Substitutions in a minibinder against SixA

The target was the phosphohistidine phosphatase SixA.

Target sequence: MQLTLIRHGEASPAVHGKDETRPLTERGHMQAQQTAEYLKDLIRPDVFVVSPLVRAQETLAHLQHYFKDVPVMVCNKIKPDDDAGQAVDWLSQLPYESVVVVCHMNVVAHIASLLTSEPFHPYALAEARIYEQAVIATGLSTQLKSFIPNA

Starting binder: MKRKLLQRVEENGSTLDVYENKKNPKEIFARMRYGGRIIYFVVPKYSQLLLVRLFKLMVEANLPIEAEEKISLSEFTDLIAKEYRRKKQ

Modelled complex:
Amino acid sequence: MQLTLIRHGEASPAVHGKDETRPLTERGHMQAQQTAEYLKDLIRPDVFVVSPLVRAQETLAHLQHYFKDVPVMVCNKIKPDDDAGQAVDWLSQLPYESVVVVCHMNVVAHIASLLTSEPFHPYALAEARIYEQAVIATGLSTQLKSFIPNA
Amino acid sequence: MKRKLLQRVEENGSTLDVYENKKNPKEIFARMRYGGRIIYFVVPKYSQLLLVRLFKLMVEANLPIEAEEKISLSEFTDLIAKEYRRKKQ
């Protein structure tokens, strides 16, 4: 099965401490669009998984331009400071062959580190990494490809 | 008297039987027969699919798993990952 992990694009600063609603910048939209365009011919998503935060959902919208009729699940275990182990446990239960996740630093990089048993490596804005594994669990994944947008 | 069987998975002569846990409904009980051993699990109900997938991976890859009669899902995952990486080297 395949797992694609994506960090959201550049987001505007929080106003009055409302991090949850920070939108993408214009550059963030360009980054997300470039990542979606890179992925359009490389993946065949069965489900999108997205954090409840606006910047992740806006990043996902660029993927939805290329991938129609794909169900979306909102996951409350992939916010920036959530525990990566709990996120992996939640993802492991999904009954799909191709899962695409849009979430955040640092949790996305901790998830990738757990899945591969490799050292922590930060994600760039809107970076995508494609993983292959028989099972989503600690130490069972191999990275197939990665992409960092240049916007 | 028998626990309610929720799922039976058979792979290459090995079996995983998943039972309802009436005492703790948020958990399941499982019995795995592999390599002449019987291994028991008590895991969260939401982890049933993960347990089935790990079992299938272990059997399909013919992994040499040495485990206590009863282990946690976390311990089983770690054993699978360790032996799987050794086979890929």

None of these binders was made or assayed, and all structures and binding effects are predictions.

Variant 1. Re: L49Q on the starting binder, the prediction was looser binding. Binder L49, in helix 1, had rested against target P95, whereas the glutamine variant could not be placed reliably on the target. A polar amide was probably a poor partner for the nonpolar proline ring. The starting design remained the current lead.

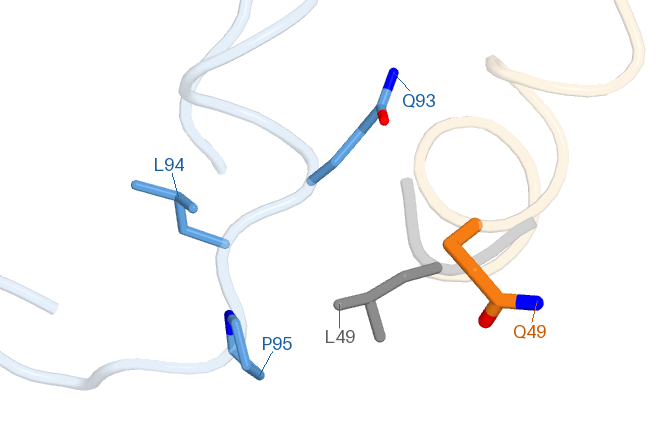
Binder L49Q beside target Q93, L94 and P95, with the old side chain in gray, the new one in orange and target residues in blue. Dashes in these pictures mark polar contacts in a single prediction; the text counts only contacts that most of the models share.

Variant 2. The predicted grip of the L49E variant loosened. With glutamate replacing the leucine that met target P95, the binding arrangement was again uncertain. A carboxylate is costly to strip of water, and proline presumably offered nothing in return. Leucine stayed.

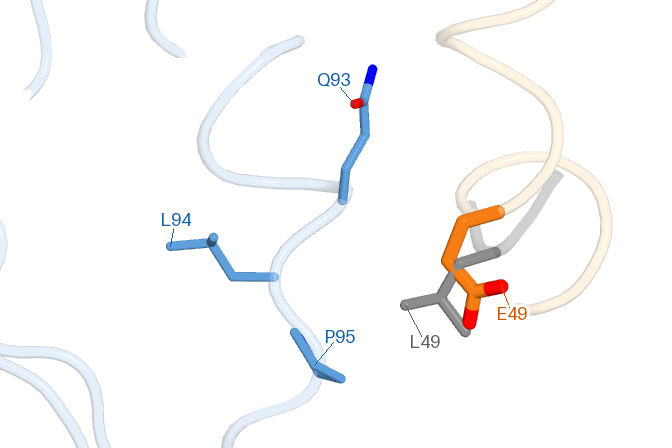
Binder L49E beside target Q93, L94 and P95.

Variant 3. A81I seemed to diminish computed affinity. Binder A81, in helix 2, had lain against target L140, but isoleucine gave no dependable model of the complex. Although its chemistry suits a leucine neighbor, the branched side chain may have been too bulky for the space. The substitution was dropped.

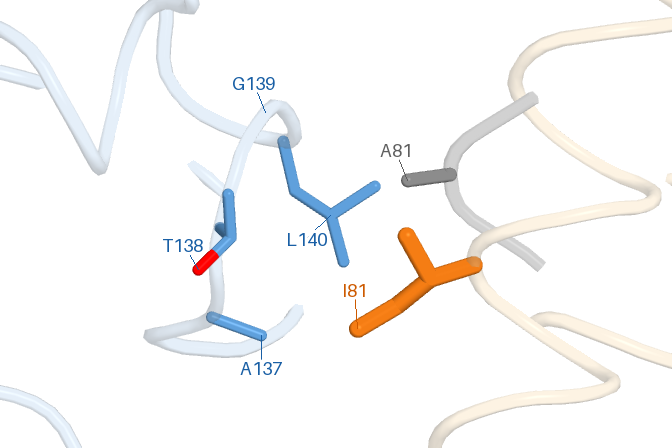
Binder A81I near target A137, T138, G139 and L140.

Variant 4. With S47H, the binder was predicted to hold the target more tightly. Binder S47, in a loop, had only grazed target Q93, while histidine settled against target D89. Its longer, polar side chain plausibly reached an acidic partner that serine could not. Elsewhere, binder A81 gained contact with target G139, and binder Y46 lost its packing against target Q93. This variant became the current lead.

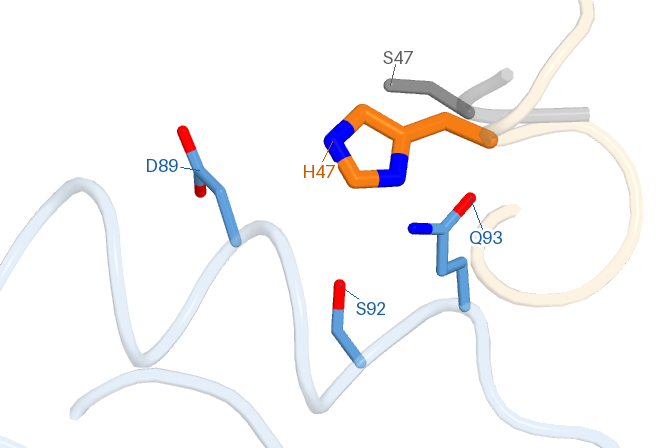
Binder S47H near target D89, S92 and Q93.

Variant 5. The modelled grip of the Y46L variant slackened relative to the current lead. Tyrosine and leucine at this loop position both merely brushed target Q93, so the contacts did not explain the loss. Leucine was not kept.

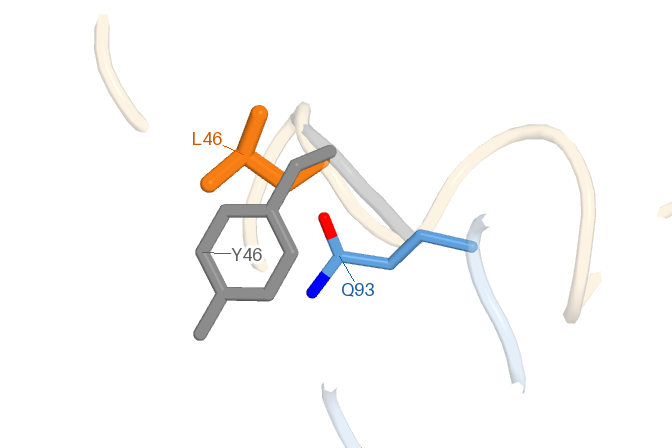
Binder Y46L beside target Q93.

Variant 6. L57S appeared to diminish predicted affinity sharply. Binder L57, in helix 1, had nestled against target A134, V135 and L140, and with serine no reliable bound arrangement emerged. A short, polar side chain likely left this hydrophobic patch uncovered. The current lead was retained.

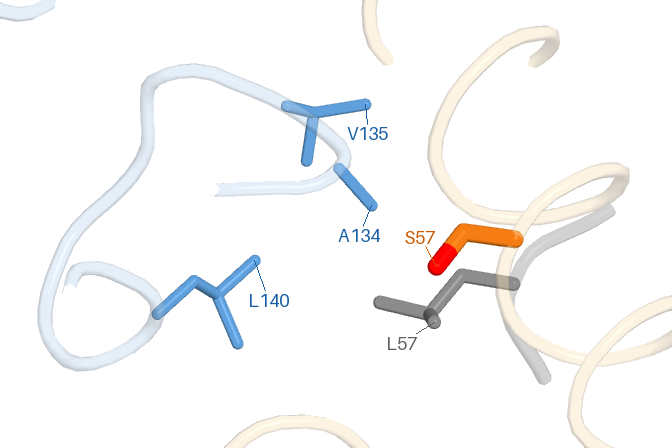
Binder L57S near target A134, V135 and L140.

Variant 7. Re: A81I, now on the binder carrying H47, the prediction was much looser binding. Alanine had fitted against target G139 and L140, while isoleucine again left the binder's placement uncertain. Glycine lets a partner approach the backbone closely, which suggested little room for a larger residue. The substitution was discarded.

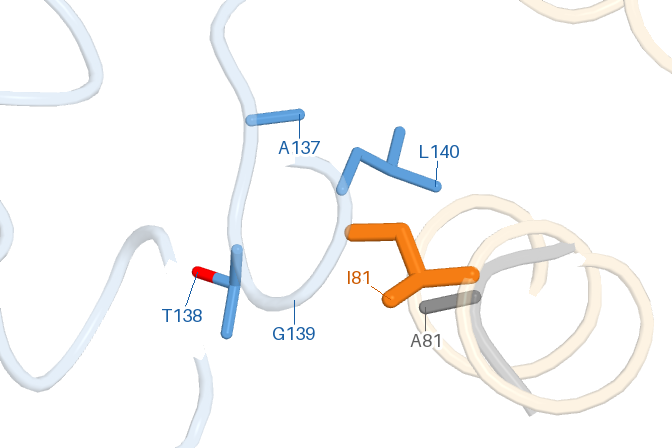
Binder A81I, overlaid on the earlier design's pose, with target A137, T138, G139 and L140.

Variant 8. The computed grip of the N62D variant neither tightened nor loosened appreciably. Neither residue at this binder loop position made lasting contact with the target, so the added charge was probably too remote to matter. The current lead kept N62.

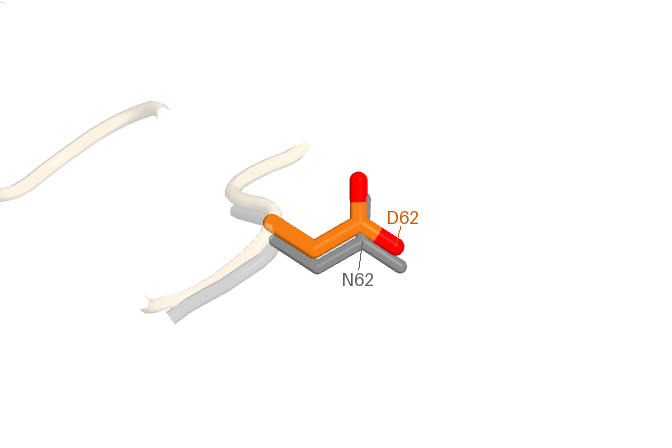
Binder N62D, with no target residue near enough to be drawn.

Variant 9. Y46R seemed to lower expected affinity. The loop tyrosine had only skimmed target Q93, yet arginine left the complex poorly defined. The old contact did not account for this, and a positive charge brought no evident benefit despite the nearby target D89. Arginine was not carried forward.

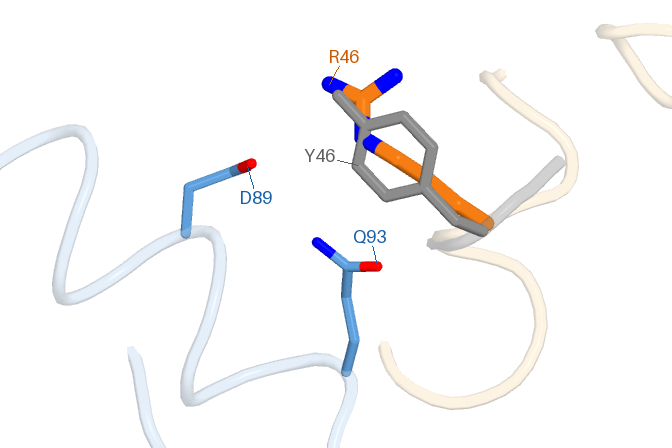
Binder Y46R near target D89 and Q93.

Variant 10. With L50M, the binder was predicted to hold the target more loosely. Binder L50, in helix 1, had leaned on target S92, and methionine did the same. The contacts offered no explanation, though ordering the more flexible methionine may have carried a cost. Leucine stayed.

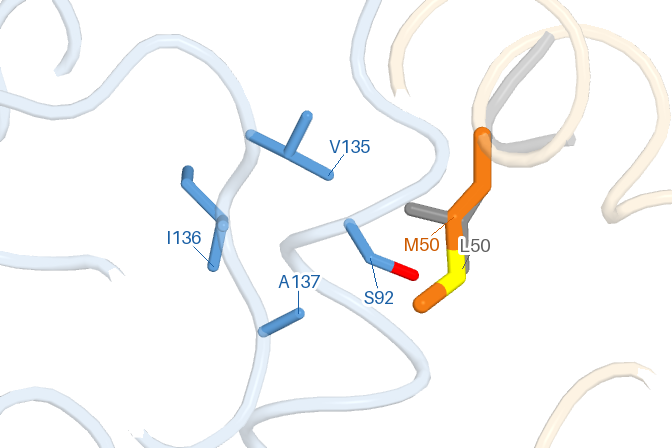
Binder L50M near target S92, V135, I136 and A137.

Variant 11. The predicted grip of the L50E variant loosened greatly. Leucine's packing against target S92 gave way to a complex with no trustworthy geometry. Although serine is polar, the nearby target V135, I136 and A137 are not, and a charge probably sat badly among them. The current lead was unchanged.

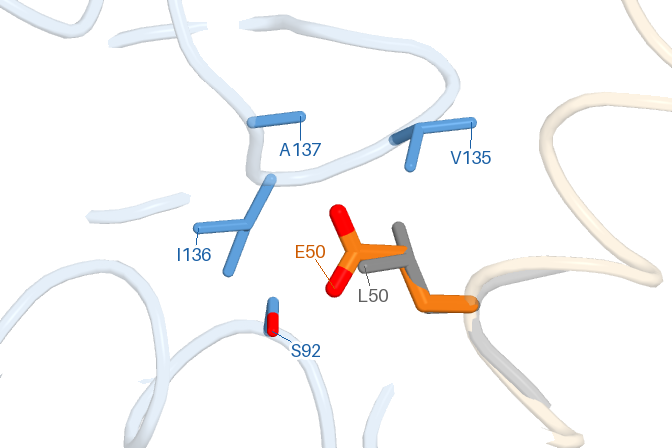
Binder L50E, overlaid on the earlier design's pose, with target S92, V135, I136 and A137.

Variant 12. A81S seemed to enhance computed affinity. Alanine had touched target G139 and L140. Serine kept the L140 contact and formed a hydrogen bond to the backbone of target T138. It was apparently small enough to fit where isoleucine had not, while supplying a hydroxyl for the backbone. This variant, carrying H47 and S81, became the current lead.

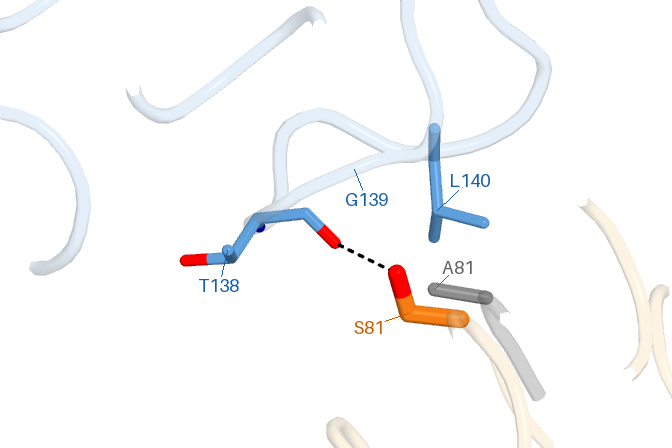
Binder A81S near target T138, G139 and L140.

Variant 13. Re: L49F, the prediction was far looser binding. Phenylalanine lay against target P95 just as leucine had, so the contacts left the drop unexplained. Together with the glutamine and glutamate variants, this suggested that leucine's size and shape mattered as well as its nonpolar character. The substitution was dropped.

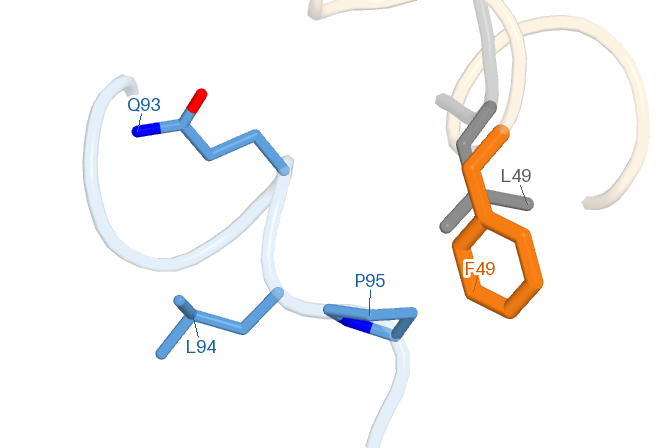
Binder L49F beside target Q93, L94 and P95.

Variant 14. The modelled grip of the S81D variant weakened severely. Serine had bonded to the backbone of target T138 and touched target L140, whereas the aspartate variant found no clear placement. Charged aspartate cannot donate a side-chain hydrogen bond, and it was probably ill suited to this tight, partly nonpolar site. Serine stayed.

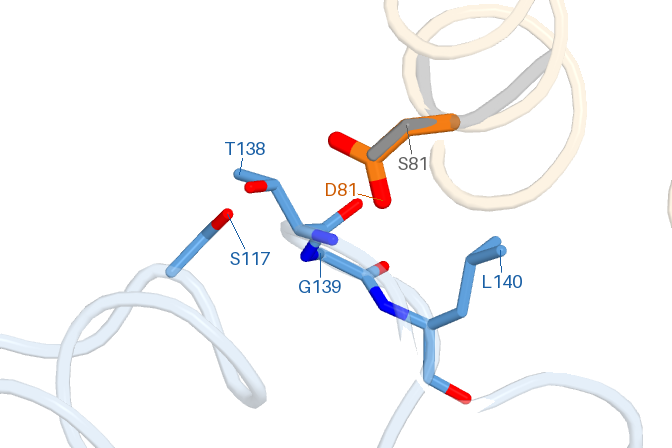
Binder S81D, overlaid on the earlier design's pose, with target S117, T138, G139 and L140.

Variant 15. T77I appeared to raise predicted affinity. Binder T77, in helix 2, had made only glancing contact with target A137 and T138, while isoleucine packed against A137. Exchanging the hydroxyl for an ethyl group likely gave that alanine a better nonpolar partner. I77 joined H47 and S81 in the current lead.

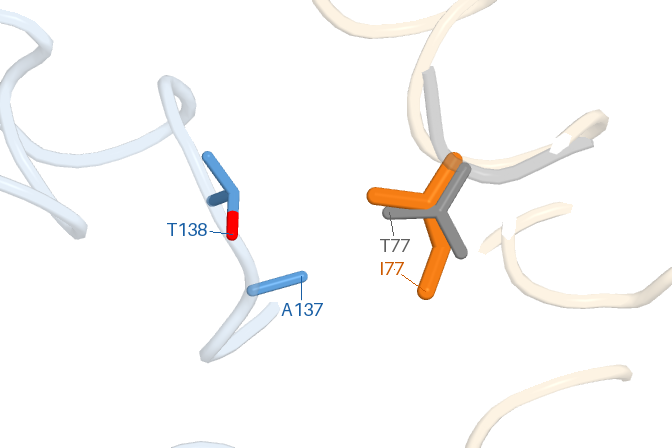
Binder T77I beside target A137 and T138.

Variant 16. With L50M on this updated binder, much looser binding was predicted. Methionine preserved leucine's contact with target S92 and also reached target V135 and A137. However, binder L57 lost its packing against target V135, as did binder R85 against target S117. The longer side chain may have made its new contacts by unsettling the surrounding interface. Leucine was retained.

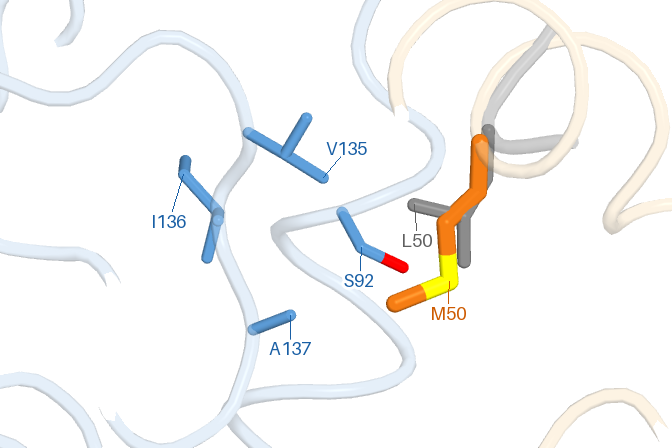
Binder L50M beside target S92, V135, I136 and A137.

Variant 17. The computed grip of the Y46S variant tightened. Tyrosine had brushed target D89 and Q93, and serine only grazed Q93, but the neighboring binder H47 now packed against Q93. A small residue perhaps gave the histidine room that tyrosine, leucine and arginine did not. The substitution was kept.

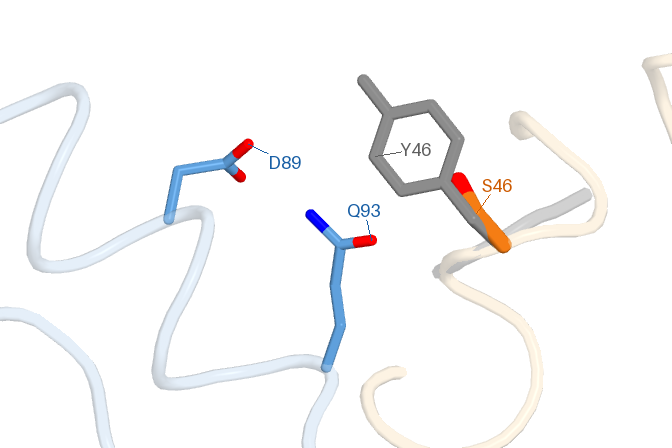
Binder Y46S near target D89 and Q93.

The best design overall combined Y46S, S47H, T77I and A81S. It was predicted to bind far better than the starting binder, and its interface was modelled with confidence.

Final binder: MKRKLLQRVEENGSTLDVYENKKNPKEIFARMRYGGRIIYFVVPKSHQLLLVRLFKLMVEANLPIEAEEKISLSEFIDLISKEYRRKKQ

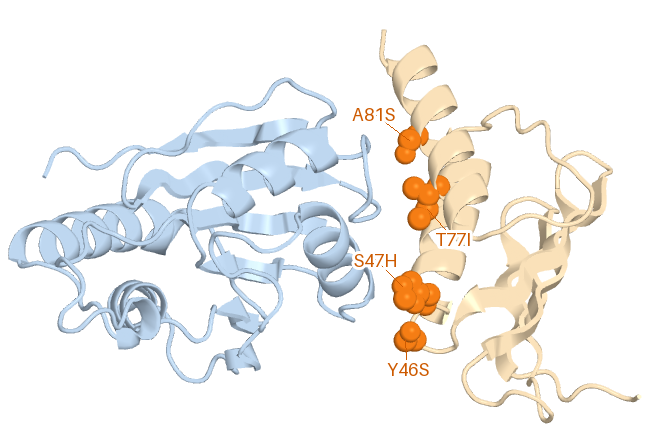
The whole final complex, with the target in pale blue, the binder in pale orange and side chains that differ from the start as orange spheres.

Against this target, the predictions favored a leucine-rich face on binder helix 1: L49 on target P95, L50 on target S92, L54 on target V135, and L57 on target V135 and L140. Beside these, binder R53 formed a salt bridge with target E97, bonded to the backbone of target L94 and lay against target M1 and V135. On helix 2, binder I80 and Y84 covered target L140, while binder R85 and K88 made hydrogen bonds to target S117 and T142, respectively. Of these binder positions, only 49, 50 and 57 were varied, so the roles of the others rested on modelled contacts alone.

Around that core, the predictions favored histidine at binder position 47, hydrogen bonded to target D89, with a small serine beside it at 46. They also favored serine at 81, bonded to the backbone of target T138, and isoleucine at 77, although its packing against target A137 was not evident in the final model. They disfavored polar or charged replacements for the binder leucines at 49, 50 and 57, and even the nonpolar phenylalanine at 49 or methionine at 50. Leucine or arginine at 46, and branched bulk or negative charge at 81, were likewise predicted to weaken binding.